Nanobody designs against a DUF1904 domain-containing protein

The target is a DUF1904 domain-containing protein from Spirochaetota.

Target sequence: MPHLRIRNIELERLTAASIRLVDRLQAAIGCQRDWLTIEHEPATAIRDGQRIAGNPFVTVLWFPRPPDIARRVAVILSEELRGSADFVTVVFTELSETLYFENGEPV

Starting nanobody, numbered sequentially: QVQLAESGGGLVQPGGSLRLSCSASGGFDKISSIGWYRQAPGKQRELVASIFIDDDDDTNYADSVKGRFTISRDNVEKRVYLEMNNLKPEDTAVYYCNAVTYKGDYWGQGTQVTVSS

Computed backbone of the complex, before any changes:
Amino acid sequence: MPHLRIRNIELERLTAASIRLVDRLQAAIGCQRDWLTIEHEPATAIRDGQRIAGNPFVTVLWFPRPPDIARRVAVILSEELRGSADFVTVVFTELSETLYFENGEPV
Amino acid sequence: QVQLAESGGGLVQPGGSLRLSCSASGGFDKISSIGWYRQAPGKQRELVASIFIDDDDDTNYADSVKGRFTISRDNVEKRVYLEMNNLKPEDTAVYYCNAVTYKGDYWGQGTQVTVSS
Repeated sequence: MPHLRIRNIELERLTAASIRLVDRLQAAIGCQRDWLTIEHEPATAIRDGQRIAGNPFVTVLWFPRPPDIARRVAVILSEELRGSADFVTVVFTELSETLYFENGEPV
Repeated sequence: QVQLAESGGGLVQPGGSLRLSCSASGGFDKISSIGWYRQAPGKQRELVASIFIDDDDDTNYADSVKGRFTISRDNVEKRVYLEMNNLKPEDTAVYYCNAVTYKGDYWGQGTQVTVSS
């Protein structure tokens, strides 16, 4: 289970990119394809009193995995999502195995 | 819990061959892929080869071992093998079995491979 929240990228562009993105992430992580989930988060970037175009920002929610895997994931996300943006930010949020539930059950 | 056990390491001369074996037990039904990592002294642990535990047997190899190493699995015995041919001194490392699950990764304790004359 990796879950991706992705902001500051056009929905249609993210949708099209997701096929190759998931292929590359699956190969790097070694997970099942359907364990990877992606949400597009609409967001408005604000700077000095004005709305601006933001750069892609990815939050990866997952259980602890090796640091070299995290680095590879961050590189893949940057390559696939950057487009014409100045940079891509990737942050990881590690989940606790004992505080994770699906349909009210520990899985 | 997933538990992994490696075997097959040892001392071999350059150009020689070894076959590593990894068996998995406990929680096995949740394993997506099994692979081999290695760590030489003073270096970071690196992926060597991996294989998905599904019908397609998709594999992945580090560039440094392509053509010399082969990963395979036994569907009945829940074992994964690494055939290492044409071994070189730079292949010397502790080799770790790895299992990828929904809730993270599991590791064996490692087996030493030494390639020396």

All structures are modeled, and the effects on binding are estimates that no experiment has tested.

The first design makes the change D105K in the binder's CDR3, where Asp105 forms a salt bridge with target Arg65 and rests against Pro66. Predicted affinity falls sharply. No reliable pose emerges, plausibly because a positive side chain now faces the positive arginine.

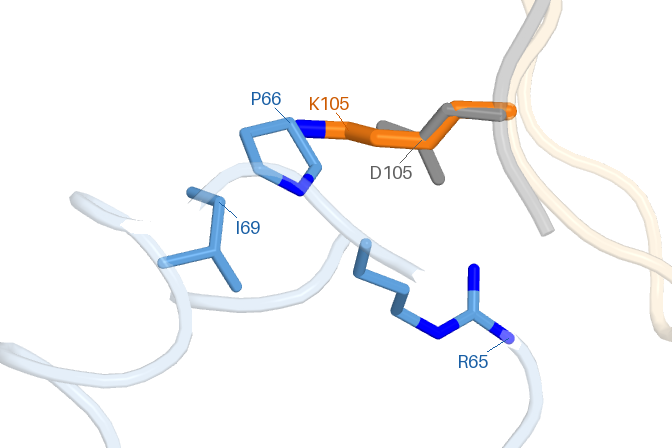
D105K laid onto the earlier pose, with the old side chain gray, the new one orange and target Arg65, Pro66 and Ile69 blue. In every panel, a dashed line is a polar contact in that particular model; some don't hold up in repeat predictions, and the text doesn't count them.

F52Q+Y102M replaces two aromatic binder residues. Phe52 in CDR2 lies against target Gln26 and Gly30. Tyr102 in CDR3 contacts target Met1, Trp35 and Tyr100, hydrogen bonds to Tyr100 and Glu102, and pairs its backbone with that of Met1. The pair is expected to hurt badly. The binder cannot be placed with confidence; lost ring packing may be why, but the two effects cannot be separated.

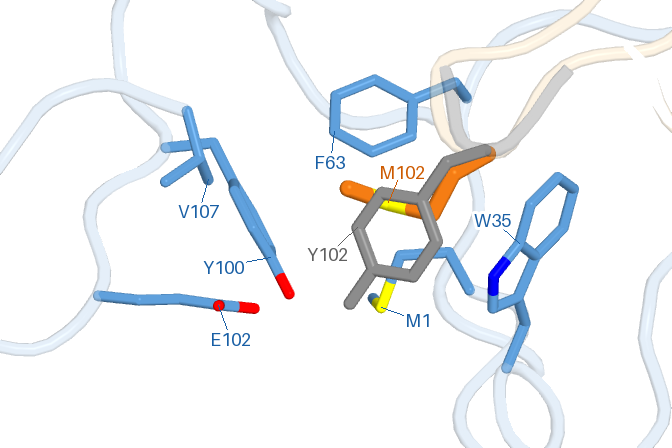
Y102M with target Met1, Trp35, Phe63, Tyr100, Glu102 and Val107.

Y102V changes only the tyrosine that sits against target Met1, Trp35 and Tyr100. Predicted affinity decreases. The binder takes a different pose, in which Val102 just grazes target Arg71, suggesting that the tyrosine helps fix the original orientation.

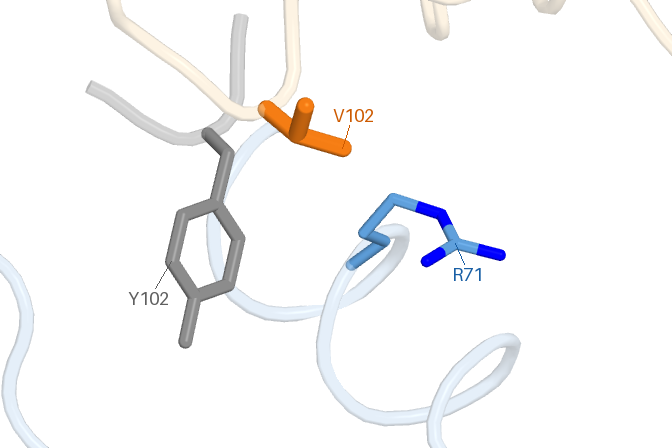
Y102V with target Arg71, the old binder laid onto the new pose.

T101Q alters binder Thr101, whose backbone hydrogen bonds to target Arg65. By the model, this design is much less likely to bind, and its placement is uncertain. A backbone contact does not explain a side-chain preference, though branched threonine may help shape the loop.

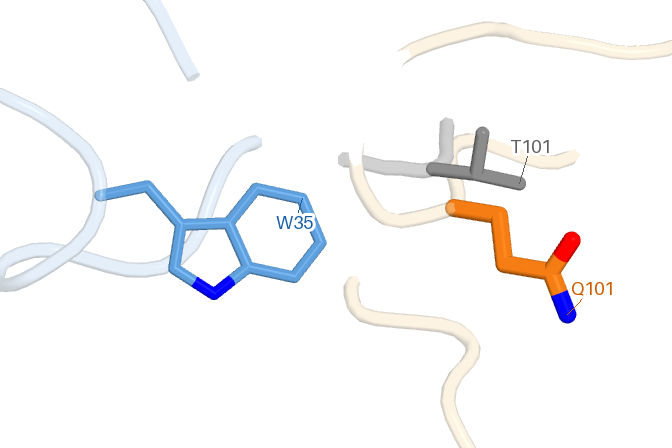
T101Q laid onto the earlier pose, with target Trp35.

G104P puts proline in place of a CDR3 glycine that lightly brushes target Phe63, Pro64 and Arg65. Predicted affinity falls steeply. The model finds no dependable pose, perhaps because the loop needs the small size or backbone freedom of glycine.

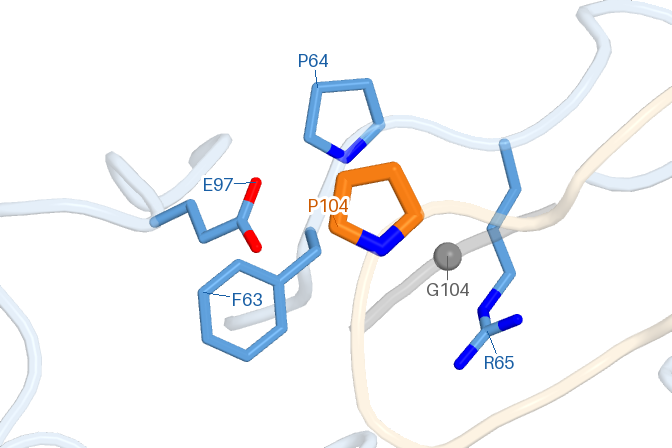
G104P laid onto the earlier pose, with target Phe63, Pro64, Arg65 and Glu97.

In CDR1, K30H replaces a lysine in marginal contact with target Trp35. The change is expected to hurt. The pose becomes uncertain, which so faint an original contact does not explain.

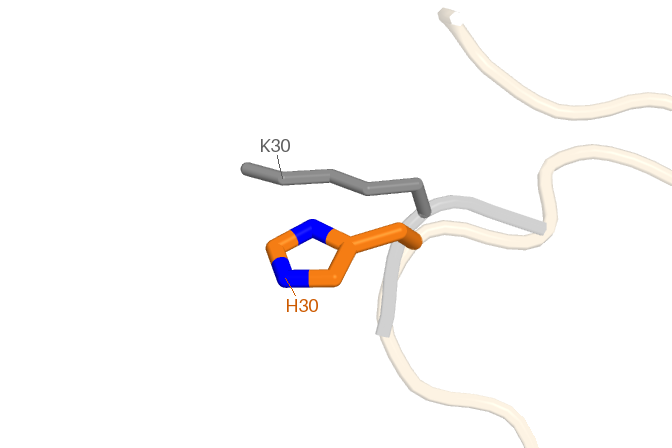
K30H laid onto the earlier pose, with no target residue near enough to draw.

S32K changes binder Ser32, which nestles against target Cys31, Gln32 and Trp35 and hydrogen bonds to the Gly30 and Gln32 backbones and the Gln32 side chain. A large decrease in predicted affinity follows. No convincing complex forms, and lysine is probably too long for a space that suits a small hydroxyl.

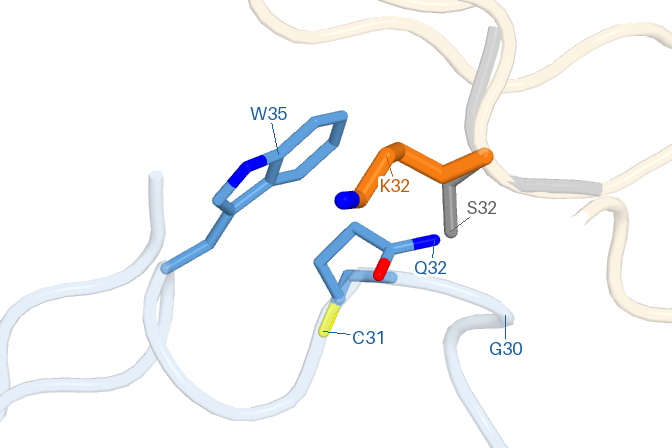
S32K laid onto the earlier pose, with target Gly30, Cys31, Gln32 and Trp35.

Y106K replaces a CDR3 tyrosine that only skims target Glu97. Predicted affinity rises, and this design replaces the starting sequence as the incumbent, the best so far. Lys106 forms a salt bridge with Glu97, the likely source of the gain. Binder Asp105 adds a backbone hydrogen bond with target Pro64 and packing against Arg65, while binder Ser33 and Phe52 lose packing against target Gly30 and Gln26, respectively.

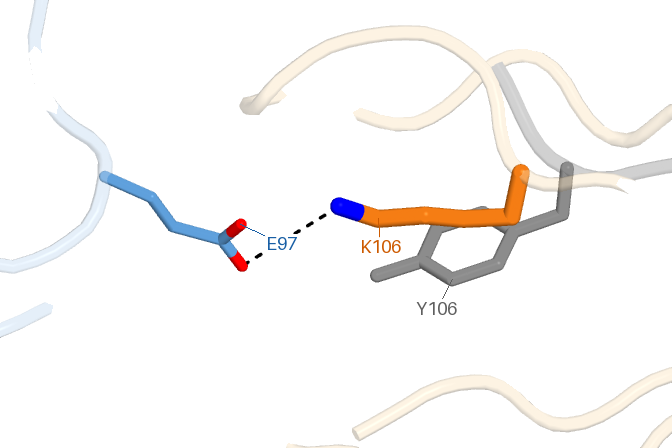
Y106K with target Glu97.

On that incumbent, K103L replaces a lysine that lies along target Phe63, Glu97 and Val107 and hydrogen bonds to the backbones of the latter two. Predicted affinity increases, and the change is kept. Leu103 gives up the hydrogen bonds but retains the packing and reaches target Tyr100, while binder Tyr102 gains contact with target Val107. This largely nonpolar patch seems to suit leucine better than a charged residue.

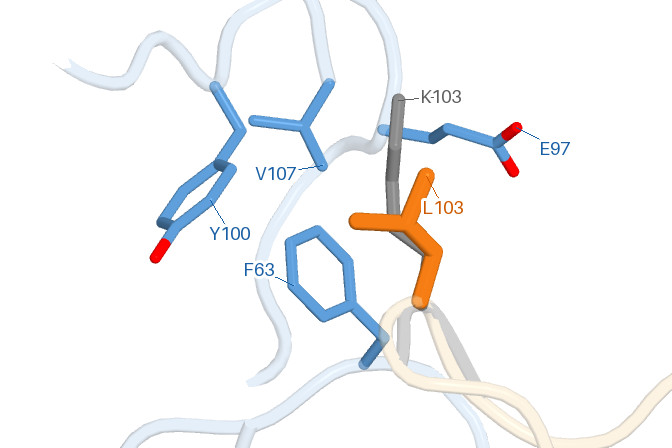
K103L with target Phe63, Glu97, Tyr100 and Val107.

D56E+D58N alters two CDR2 aspartates, neither in sustained contact with the target. The pair is expected to help, and it joins Y106K and K103L in the incumbent. Glu56 and Asn58 make no lasting contact either. The binder sheds a negative charge, but the contacts do not explain the gain, and neither change can be credited alone.

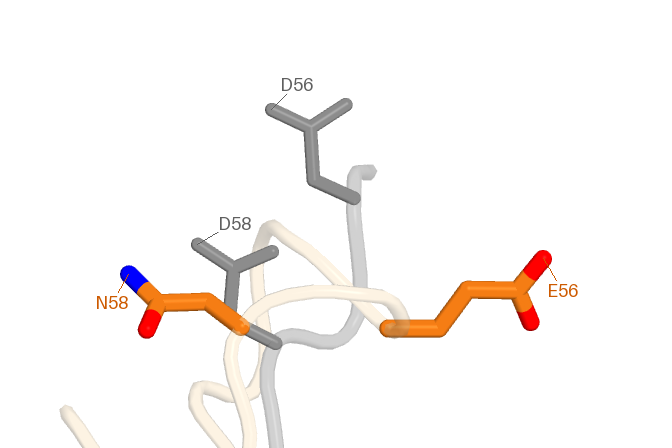
D56E+D58N, with no target residue near enough to draw.

S33T+G104F changes binder Ser33, which touches target Gly30 and hydrogen bonds to its backbone, and binder Gly104, which skirts target Phe63, Pro64 and Arg65. Predicted affinity falls. Thr33 keeps the serine's contacts and Phe104 meets target Phe63 and Glu97. However, binder Thr101 loses its bond to target Arg65, and binder Tyr102 disengages from target Tyr100. The added ring may distort CDR3, though its effect is not isolated.

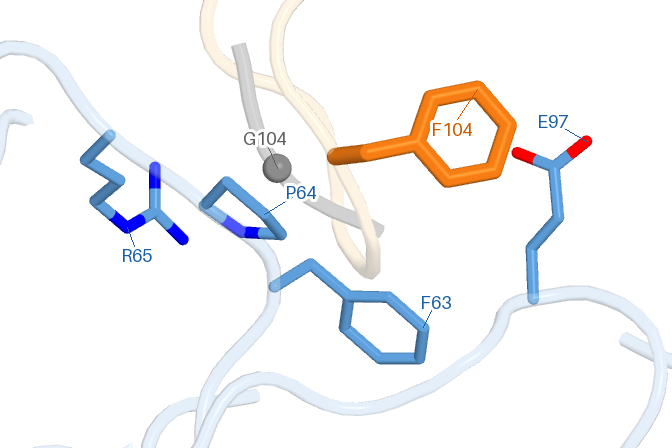
G104F with target Phe63, Pro64, Arg65 and Glu97.

F52N removes the binder ring that covers target Gln26 and Gly30 in the incumbent. The model makes this design less likely to bind. Asn52 has no stable contact, binder Ser32 loosens its hold on target Gln32, and binder Ser33 loses its bond to target Gly30. The ring appears to steady the neighboring CDR1 contacts.

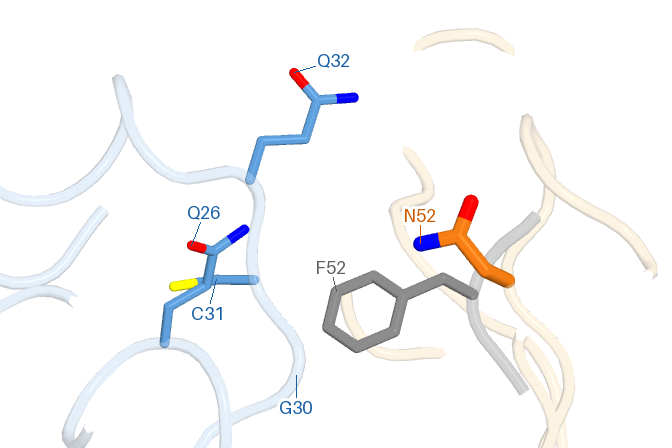
F52N with target Gln26, Gly30, Cys31 and Gln32.

S32E+S33I replaces both binder serines that hydrogen bond to the target backbone around Gly30 and Gln32. Predicted affinity decreases greatly. There is no trustworthy pose, possibly because the larger side chains crowd the site and lack the hydroxyl donors.

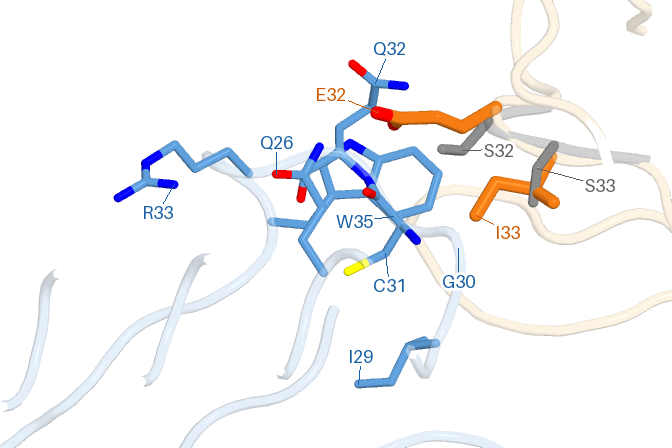
S32E+S33I laid onto the earlier pose, with target Gln26, Ile29, Gly30, Cys31, Gln32, Arg33 and Trp35.

F52L substitutes an aliphatic side chain for the ring against target Gln26 and Gly30. It is expected to hurt severely. Leu52 makes no persistent contact, and binder Ser32 loses its hydrogen bonds and packing with target Gln32. Since leucine and asparagine both fall short, the ring's shape and reach probably matter more than hydrophobicity alone.

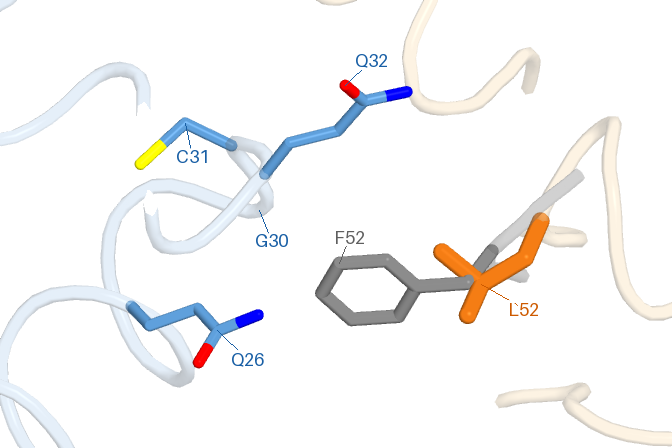
F52L with target Gln26, Gly30, Cys31 and Gln32.

S32F+Y102F removes two binder hydroxyls, from the serine bonded to target Gly30 and Gln32 and the tyrosine bonded to target Tyr100 and Glu102. Predicted affinity falls far below the incumbent's. Both phenylalanines keep much of the packing, but those hydrogen bonds vanish, and binder Ser33, Phe52 and Val100 lose contacts with target Gly30. Crowding at position 32 and the missing bonds could both contribute.

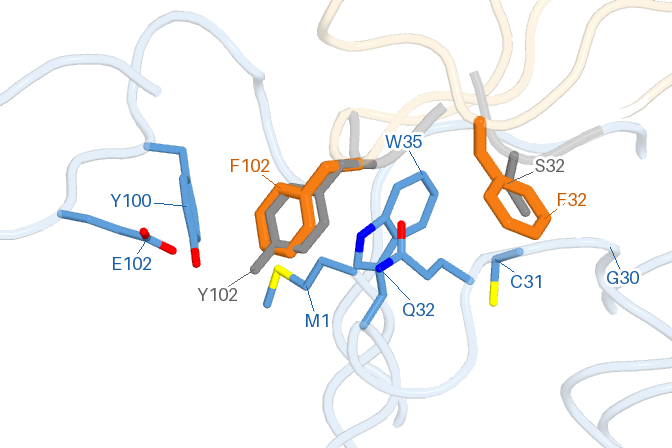
S32F+Y102F with target Met1, Gly30, Cys31, Gln32, Trp35, Tyr100 and Glu102.

V100L lengthens binder Val100, which sits against target Gly30 and Cys31. By the model, binding becomes much less likely. Leu100 additionally reaches target Ile29 and Arg65, but hydrogen bonds disappear between binder Ser32 and target Gln32 and between binder Thr101 and target Arg65. The extra bulk seems to wedge these partners apart.

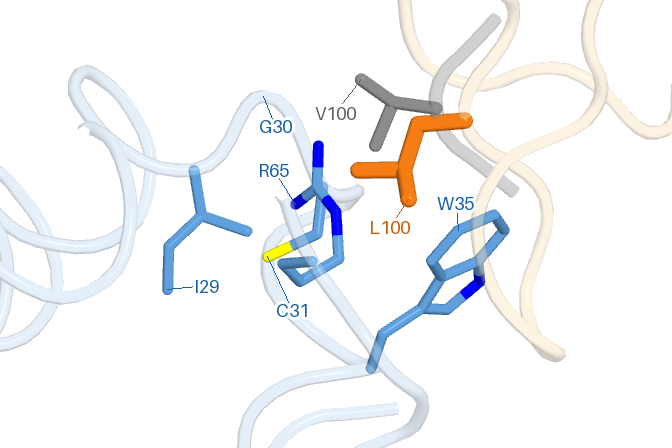
V100L with target Ile29, Gly30, Cys31, Trp35 and Arg65.

Y102N puts a short amide in place of the tyrosine that now spans target Met1, Trp35, Tyr100, Glu102 and Val107. Predicted affinity decreases sharply. Asn102 bonds to the Met1 backbone and touches Trp35, but is apparently too short to engage the rest.

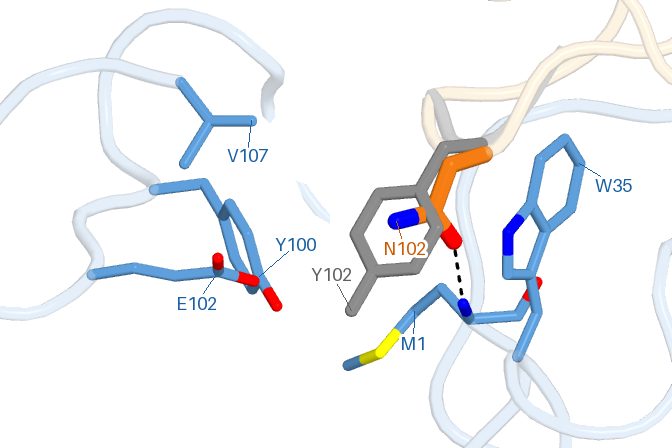
Y102N with target Met1, Trp35, Tyr100, Glu102 and Val107.

S33R exchanges the binder serine on target Gly30 for a long, charged residue. Predicted affinity falls. Arg33 still touches Gly30 but makes no hydrogen bond to it, and binder Val100 loses contact with target Cys31. A short hydroxyl, as in serine or threonine, seems better placed to bond to this backbone.

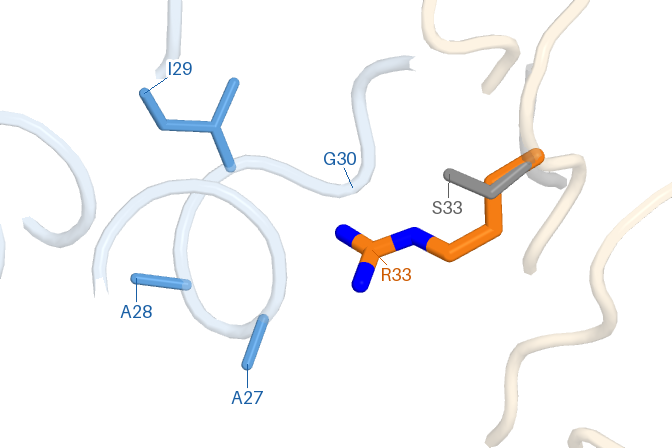
S33R with target Ala27, Ala28, Ile29 and Gly30.

Y102L swaps in leucine for the tyrosine that hydrogen bonds with target Met1, Tyr100 and Glu102 and lies against Trp35 and Val107. The change is expected to hurt. Leu102 retains only the Trp35 contact, suggesting that nonpolar bulk cannot replace a ring tipped with a hydroxyl.

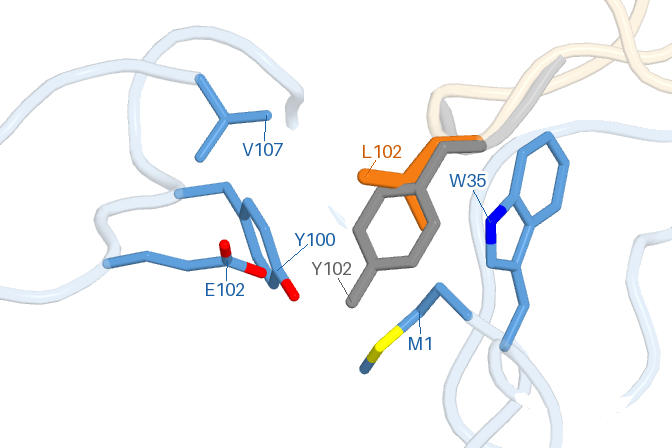
Y102L with target Met1, Trp35, Tyr100, Glu102 and Val107.

The best design overall carries D56E+D58N+K103L+Y106K. Its predicted affinity is far above that of the starting nanobody, and its interface is modeled with confidence.

Final sequence: QVQLAESGGGLVQPGGSLRLSCSASGGFDKISSIGWYRQAPGKQRELVASIFIDDEDNTNYADSVKGRFTISRDNVEKRVYLEMNNLKPEDTAVYYCNAVTYLGDKWGQGTQVTVSS

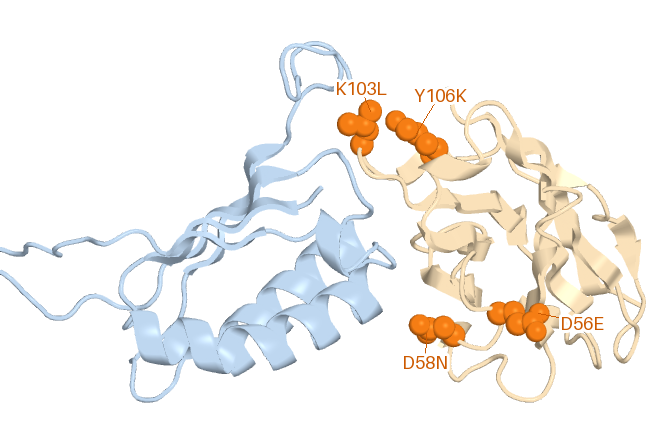
The whole final complex, with the target pale blue, the binder pale orange and the side chains changed by D56E+D58N+K103L+Y106K as orange spheres.

The predictions favor a binder that holds this target mainly through CDR3. They call for tyrosine at 102, to pack among target Met1, Trp35 and Tyr100 and bond to Tyr100 and Glu102, and nonpolar leucine at 103, against target Phe63 and Val107. Charges should be complementary, with binder Asp105 facing target Arg65 and binder Lys106 facing target Glu97. Around target Gly30, the favored binder residues are the small hydroxyl-bearing Ser32 and Ser33, aromatic Phe52 and compact Val100. Framework Tyr37 and Trp107 rest on target Pro66 but remain unvaried, and binder Glu56 and Asn58 are favored as a pair for no evident structural reason.

The predictions argue against a positive charge at binder position 105, removing the ring at 52 or 102, and replacing Lys30 with histidine. They also disfavor the larger side chains tried at 32, 33, 100, 101 and 104, some only in pairs. In these models, extra packing is a poor trade when it costs the neighboring residues their hydrogen bonds.